Reading an antibody interface on a DUF2442 protein

The binder covers a patch of helix, loop and strand where oily side chains lie beside arginines and acidic residues. This surface belongs to a DUF2442 domain-containing protein from Alphaproteobacteria, and the binder is an antibody Fv. Nothing here was measured: all structures and effects on binding are computed predictions.

Target sequence: MHPDVITVDVLEGYALLLTFANGEKRIFSVEPYLDRGIFRELRDPAYFRSVRAISGFVSWPHEQDFSPDTLYLKSVPATLPKALP

Starting design: VH: EVQLQESGPGLVKPSETLSLTCTVSGDLGSYYEFNWIRQPPGRALEWMGYIRRSGITDYSLSLRSRITISRDTSKNQYSLRLSSVTAADTAMYYCALAINGRGILDYWGQGTTVTVSS VL: DIVLTQSPSSLSASVGDRVTITCRASESLSFFGRNYLHWFQQKPGKAPKLLIYLASKLQSGVPSRFSGSGSGTDFTLTISSLQPEDFATYYCQQDDEVPFTFGQGTKLEIK

The predicted pose of the binder on its target:
């Protein structure tokens, strides 16, 4: 299974910078999920910033959760090779 | 306890603008979706649109060209404007509220009837 | 737009009967383990009242004779033993995607 998330930092544009237990840093976009169900609340910027890494998951206070597998599989590496031409 | 009350003219002439206000009492919390929903006589409920606490709006496709939902947070008032009305816009109009990000419409006003007629 | 189709459009029943109403969605309402389908009761001249949320959860203050079931596209509201105050029109509603939509309604009448 994929490593747990240890830390989460909020980026611009509804993106999260994730640090995984194996030391990888990855960027996860929340944008694809923001129009459905309870995830619509995440469009409030103040609420979006309330995200925490909890038990390897990323979670918000009102039960919006992403599992470490989802976070790993749907994120891209944050390290420089692609972000810096 | 959250309470909602619709107000506005009960009669609007064709081609004019329907304008309603919903006055809200109680604590809405950190997030909400404030909705307008209508029901033509003897017919099903129709969602018209909402405004979020952030000011973001979204509208039903069929009404998008004619509808504006706005708020005055200093007065806890939310407004509906529907332009170029016809007899098809005759309905009971409700305001309804979903709070705390759940999307569940568990707070409704009592409704106000608007008739579009010469 | 997600279309919700209720069945039947109307029915007659007696006090004490078990009543079942169905709602079919044109697209799945399931997202991250939740089914975004809710049930409302509406009496003439009154605003709708929430009964069941997220397909199966009973709203506070609603009698336990009301229950909901289903997932994805097919949902059911059940009244286990009909009471006189239950004669009303029932609507399903989805808030999975904007525009939110309602079913056409099911009118429950006394036999």

Numbering runs sequentially along each chain. Binder residues are marked VH or VL, and unmarked residues belong to the target. Each mutant is made from, and compared with, the current lead, initially the starting design.

1. What happens with VL Phe32→Trp and VL Arg34→Leu, both in CDR-L1? The pair is predicted to weaken binding greatly. The phenylalanine rests against Tyr33, Phe39 and Phe66, while the arginine lies on Ile38 and forms a salt bridge with Glu63. The mutant cannot be placed reliably, so its contacts are unknown. Extra bulk or lost charge could be responsible.

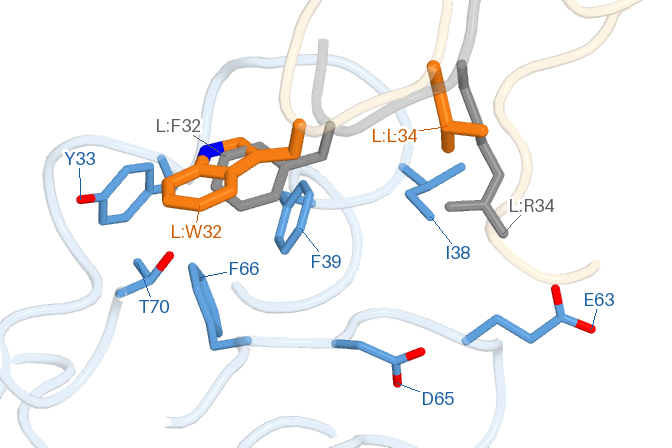
VL Phe32→Trp and VL Arg34→Leu near Tyr33, Ile38, Phe39, Glu63 and Phe66, with old side chains gray, new ones orange and target residues blue. The close-ups each come from a single predicted structure, whose polar contacts are dashed; the discussion ignores those that don't recur across predictions.

2. How does VL Phe31→Pro fare alongside VL Asp95→Lys? A severe weakening of binding is predicted, again without a dependable bound structure. The CDR-L1 phenylalanine normally covers Tyr33, Arg36 and Phe39, and the CDR-L3 aspartate's backbone hydrogen-bonds to Arg40. Proline removes an aromatic surface and constrains the loop, while lysine may repel Arg40. Either could explain the result.

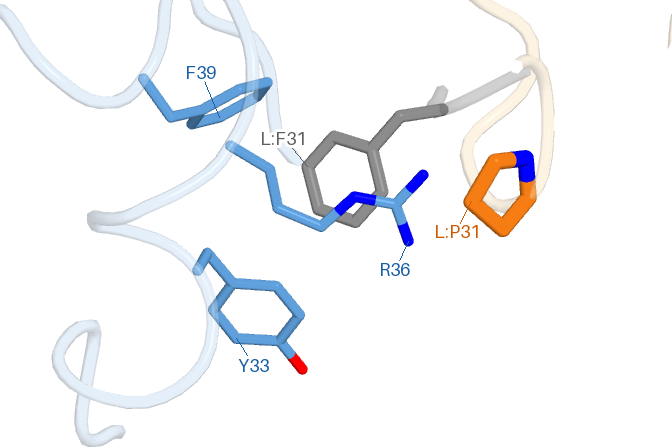
VL Phe31→Pro near Tyr33, Arg36 and Phe39, with the mutant overlaid on the earlier pose.

3. What does VL Tyr36→Asp do? It is predicted to impair binding sharply. This CDR-L1 tyrosine lies against Gly37 and hydrogen-bonds to the Ile38 backbone, whereas aspartate only grazes Gly37. Backbone hydrogen bonds from VL Ser30 to Arg36 and from VL Asp96 to Arg40 also disappear. The tyrosine's reach probably helps seat the neighbouring loops.

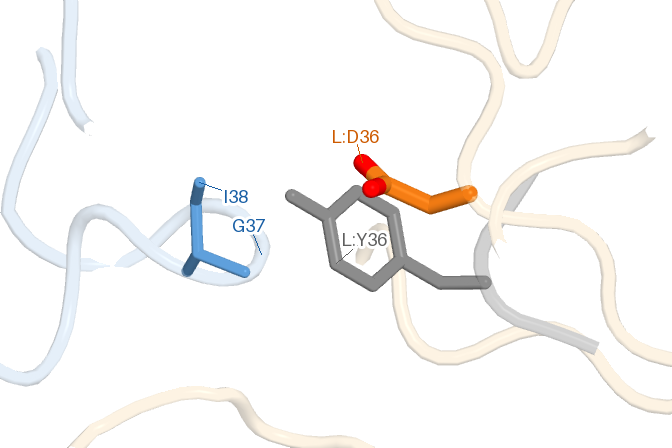
VL Tyr36→Asp beside Gly37 and Ile38.

4. What follows from VH Ile56→Thr with VL Phe32→Leu? Together they are predicted to weaken binding. Neither residue at VH 56, in CDR-H2, makes a lasting contact. Leucine still meets Tyr33, Phe39 and Phe66, but the same two backbone hydrogen bonds are lost as in mutant 3. Its branched shape may shift the fit, although the threonine could contribute.

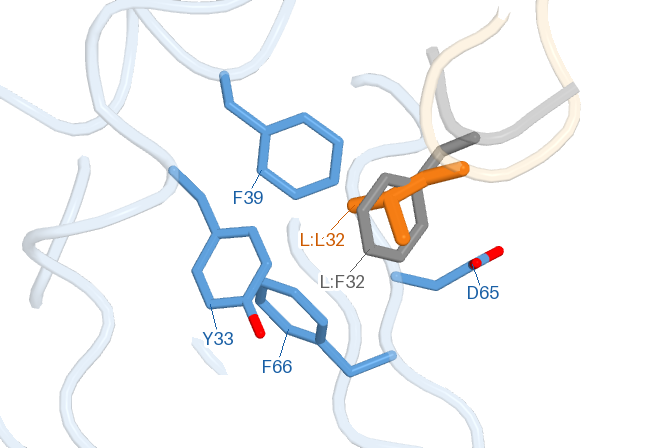
VL Phe32→Leu with Tyr33, Phe39 and Phe66.

5. And VH Tyr32→Phe with VL Phe32→Met? This combination is predicted to strengthen binding, and it becomes the current lead. The CDR-H1 position has no stable contact before or after. Methionine keeps all three aromatic partners, while the salt bridge from VL Glu97 to Arg36 drops out. A flexible, unbranched chain may fit this cluster especially well, but the contacts show no gain, and neither replacement can take sole credit.

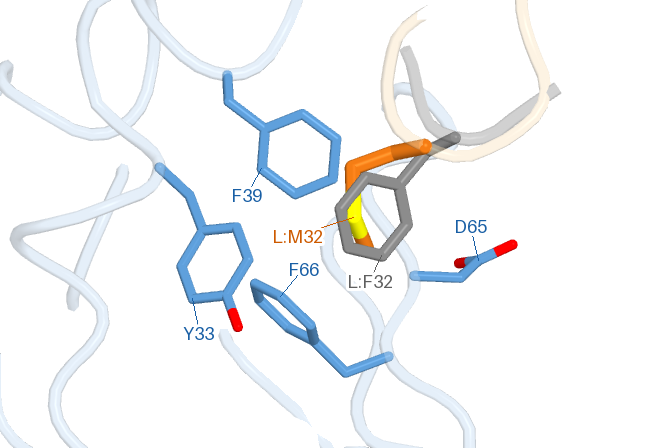
VL Phe32→Met with Tyr33, Phe39 and Phe66.

6. What is the effect of VH Glu33→Gln? It is predicted to weaken binding drastically. The CDR-H1 glutamate forms a salt bridge with Arg40, whereas glutamine holds no lasting contact. Since the two are nearly the same size, the negative charge appears to be what matters.

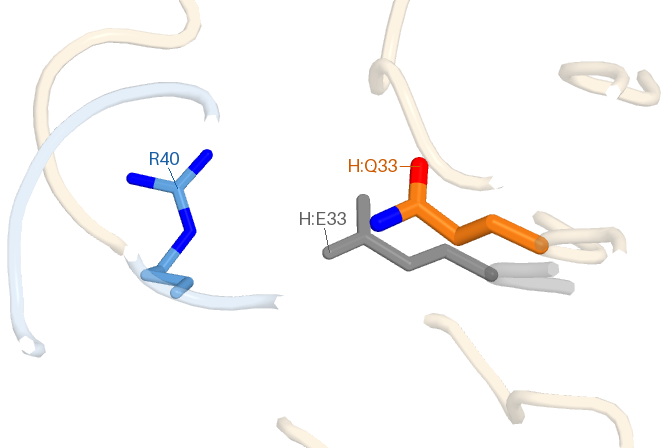
VH Glu33→Gln near Arg40.

7. How does VL Arg34→Tyr compare with the current lead? Weaker binding is predicted. Tyrosine preserves the arginine's contact with Ile38 and its hydrogen bond to the Glu63 backbone, but cannot form the salt bridge. VL Glu97 regains its pairing with Arg36, apparently without compensating. This points to a role for positive charge opposite Glu63.

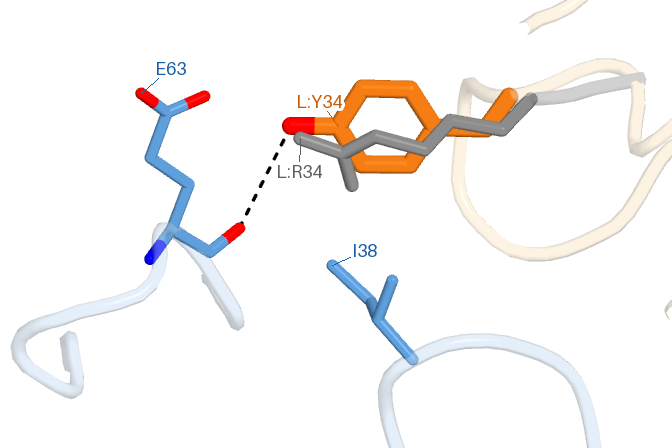
VL Arg34→Tyr beside Ile38 and Glu63.

8. What about VH Ser30→Arg with VL Glu97→Val? Predicted binding is essentially unchanged, so neither is kept. The CDR-H1 serine brushes His62, and arginine finds no stable partner. In CDR-L3, valine skims Asp35, Arg36 and Arg40, much as glutamate skims the two arginines. Elsewhere, VH Tyr31 gains contact with Tyr47 and His62, and VH Asp58 pairs with Arg43, while VL Arg34 loses its hydrogen bond to the Glu63 backbone. These shifts may cancel.

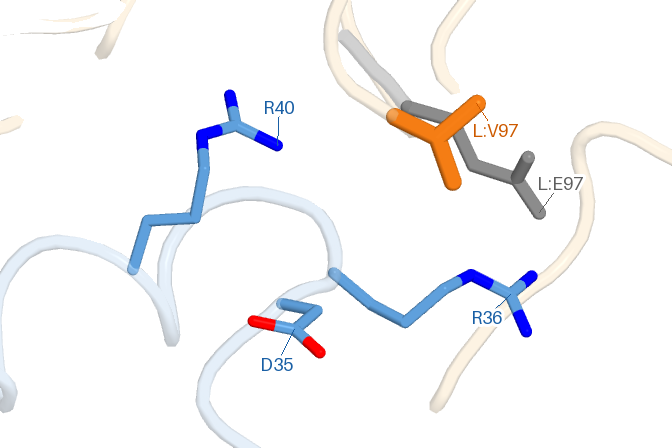
VL Glu97→Val near Asp35, Arg36 and Arg40.

9. What comes of VL Tyr36→Asn with VL Asp95→Glu? They are predicted to impair binding severely. Glutamate keeps the backbone hydrogen bond to Arg40, adds a salt bridge with it and lies against both it and Gly37, though VH Arg52 loses its packing against Arg40. Asparagine gives up the tyrosine's hold on Ile38 and scarcely reaches Gly37. Given mutant 3, losing the tyrosine is the likelier cause.

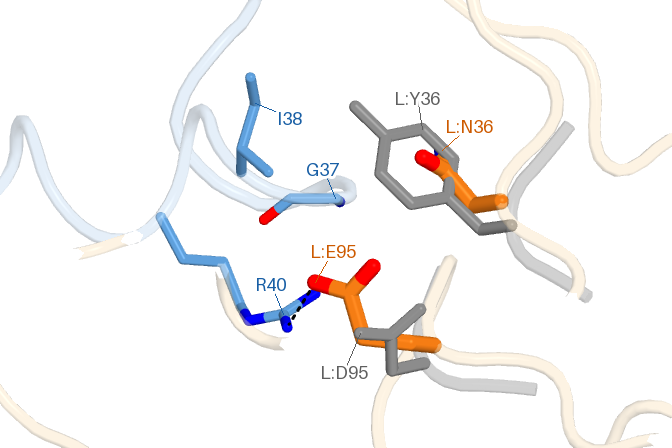
VL Asp95→Glu and VL Tyr36→Asn with Gly37, Ile38 and Arg40.

10. How do VH Asn100→Thr and VL Val98→Gln affect the complex? The two are predicted to impair binding. The CDR-H3 asparagine rests on His62 and hydrogen-bonds to it through its backbone; threonine does neither. Both residues at VL 98, in CDR-L3, merely brush Arg40. Losing His62 plausibly outweighs the renewed contact between VL Glu97 and Arg36, though the replacements are not tested separately.

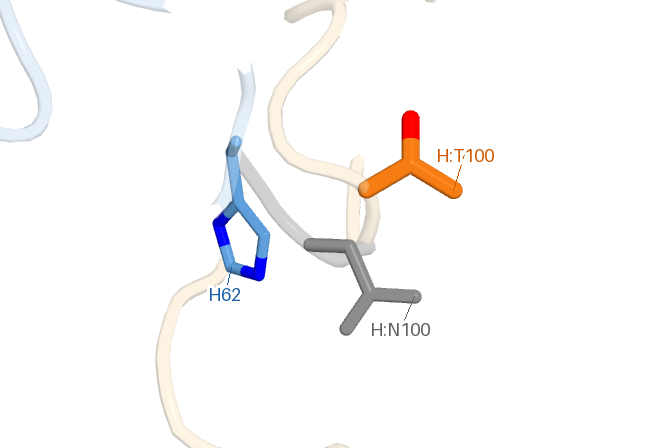
VH Asn100→Thr near His62.

11. What does VL Asp95→Asn do? It makes little difference to predicted binding and is not adopted. The hydrogen bond to Arg40 survives, as it comes from the binder's backbone, although VH Arg52 no longer packs against Arg40. Negative charge seems unnecessary here, in contrast to VH 33.

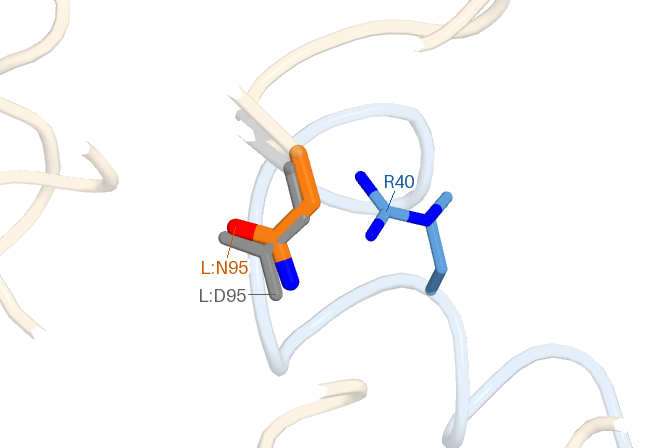
VL Asp95→Asn beside Arg40.

12. What happens with VH Arg52→Gln? It is predicted to improve binding and joins the current lead. The CDR-H2 arginine lies against Arg40 and hydrogen-bonds to its backbone, but brings two positive charges together. Glutamine only lightly touches Arg40 and Arg43. Meanwhile, Arg43 gains a hydrogen bond from VH Tyr50 and a salt bridge with VH Asp58, and VL Glu97 pairs with Arg36. Relieving repulsion probably lets the target's arginines settle against better partners.

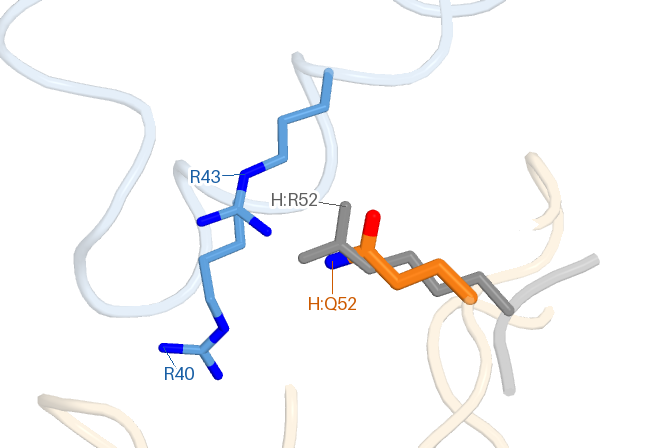
VH Arg52→Gln with Arg40 and Arg43.

13. How does VH Ser54→Lys fare with VL Glu97→Pro? The prediction is much weaker binding. In CDR-H2, lysine touches Asp44 just as serine does, without forming a salt bridge. Proline loses the pairing with Arg36, and the neighbouring VL Asp96 loses its backbone hydrogen bonds to Gly37 and Arg40. The bond from VL Ser30 to Arg36 also goes. Despite new packing by VL Asp96 and a salt bridge from VL Asp95 to Arg40, proline may be distorting CDR-L3. An effect of lysine cannot be excluded.

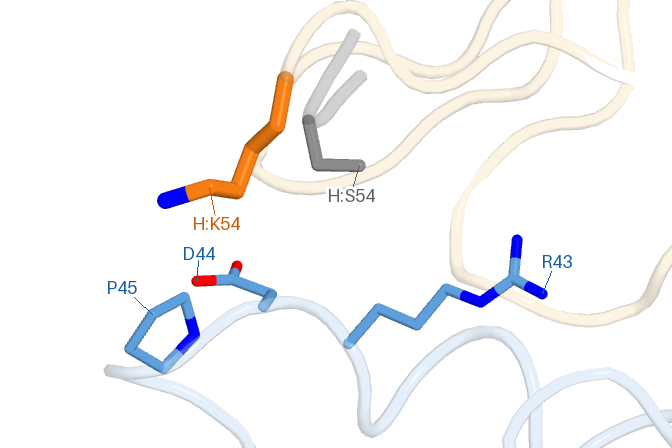
VH Ser54→Lys near Arg43, Asp44 and Pro45, with the earlier binder overlaid on the new pose.

14. What does VL Asp96→Leu change? It is predicted to weaken binding. Leucine keeps both backbone hydrogen bonds, to Gly37 and Arg40, but trades the salt bridge with Arg36 for simple packing. VH Ser54 also leaves Asp44, and VL Ser30 loses its bond to Arg36. That arginine seems to prefer an acidic partner at this position.

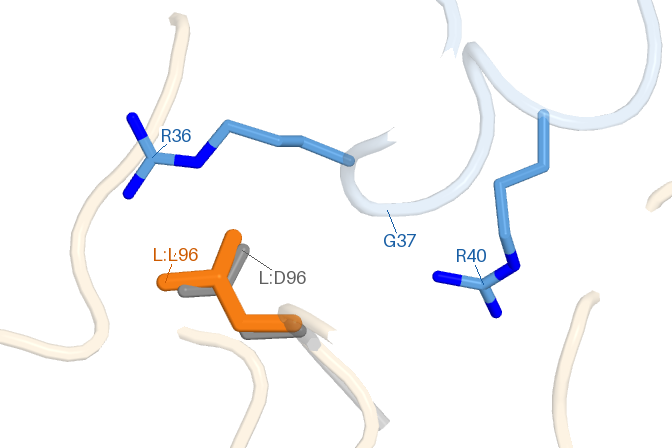
VL Asp96→Leu with Arg36, Gly37 and Arg40.

15. And VL Glu97→Arg? Predicted binding stays about level, and the current lead stands. Arginine still lies against Arg36, with like charges replacing the salt bridge. VL Asp96 gains packing on Arg36, while VL Ser30 loses its hydrogen bond. Together with the valine of mutant 8, this suggests that charge matters little at VL 97, and that any harm from proline comes through the backbone.

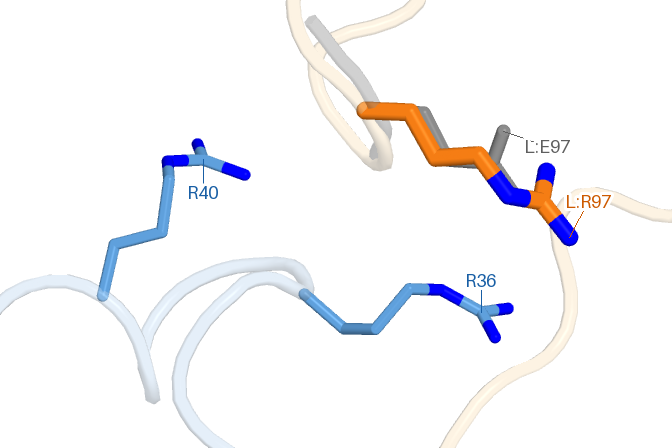
VL Glu97→Arg near Arg36 and Arg40.

16. What is the effect of VL Arg34→Asn? It is predicted to impair binding heavily. Asparagine hardly reaches Ile38 and loses both links to Glu63. The backbone hydrogen bonds from VL Ser30 to Arg36 and VL Asp96 to Arg40 vanish too, although VL Asp95 gains a salt bridge with Arg40. Since the longer tyrosine costs less in mutant 7, reach probably matters as well as charge.

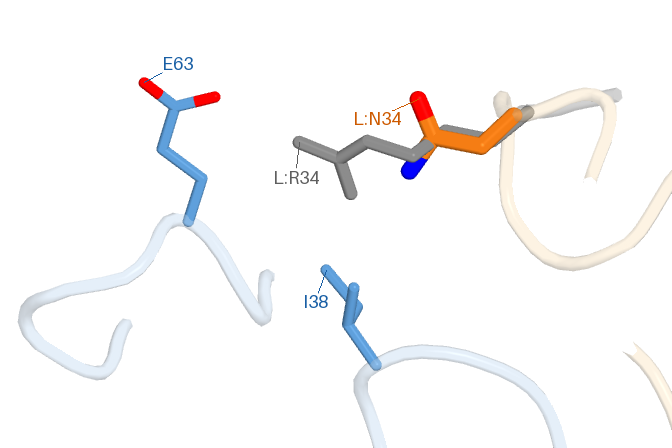
VL Arg34→Asn near Ile38 and Glu63.

17. What does VH Leu105→Lys do? It is predicted to strengthen binding and is carried into the current lead. Neither side chain at this CDR-H3 position makes a lasting contact with the target, so direct contacts do not explain the gain. An indirect effect on loop shape is possible.

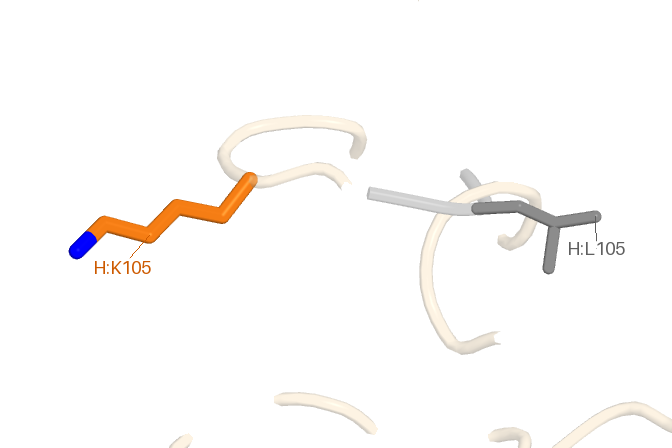
VH Leu105→Lys, with the earlier binder overlaid on the new pose and no target residue near enough to draw.

Mutant 17 is the best design overall, carrying VH Tyr32→Phe, VH Arg52→Gln, VH Leu105→Lys and VL Phe32→Met. It is predicted to bind far more strongly than the starting design, with a confidently modelled interface. In this model, VH Phe32 lies against Arg40 and Glu41, and VH Gln52 hydrogen-bonds to the Arg40 backbone. VH Arg102 rests on Ile38 and His62 and forms a salt bridge with Glu41.

Final design: VH: EVQLQESGPGLVKPSETLSLTCTVSGDLGSYFEFNWIRQPPGRALEWMGYIQRSGITDYSLSLRSRITISRDTSKNQYSLRLSSVTAADTAMYYCALAINGRGIKDYWGQGTTVTVSS VL: DIVLTQSPSSLSASVGDRVTITCRASESLSFMGRNYLHWFQQKPGKAPKLLIYLASKLQSGVPSRFSGSGSGTDFTLTISSLQPEDFATYYCQQDDEVPFTFGQGTKLEIK

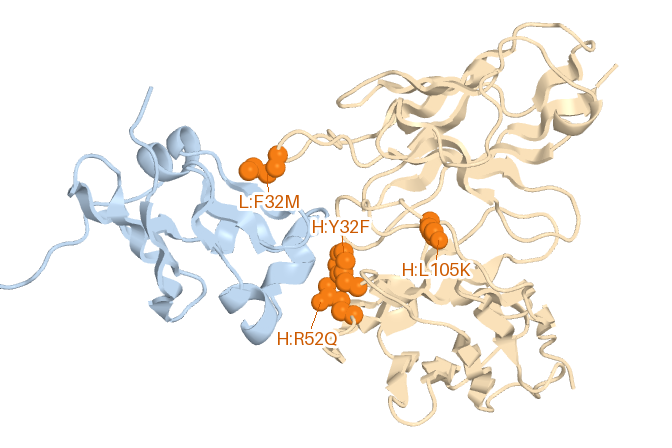
The whole final complex, with the target pale blue, the binder pale orange and side chains that differ from the start as orange spheres.

What does this target want from a binder? The predictions favor acidic partners for its arginines, most clearly VH Glu33 for Arg40 and VL Asp96 for Arg36, with neutral glutamine at VH 52 and Arg43 met by VH Tyr50 and VH Asp58. They favor a long, positive side chain at VL 34 to span Ile38 and Glu63, and tyrosine at VL 36 to cover Gly37 and reach the Ile38 backbone. The aromatic cluster of Tyr33, Phe39 and Phe66 is best served by hydrophobic residues, here VL Phe31 and VL Met32, although the evidence comes from paired replacements. Lysine is favored at VH 105 for reasons that remain unclear, while VL 95 tolerates asparagine and VL 97 tolerates a charge reversal. The predictions argue against short side chains at VL 34 or VL 36, removing the charge at VH 33 or VL 96, arginine at VH 52 and, more tentatively, proline in the contacting VL loops.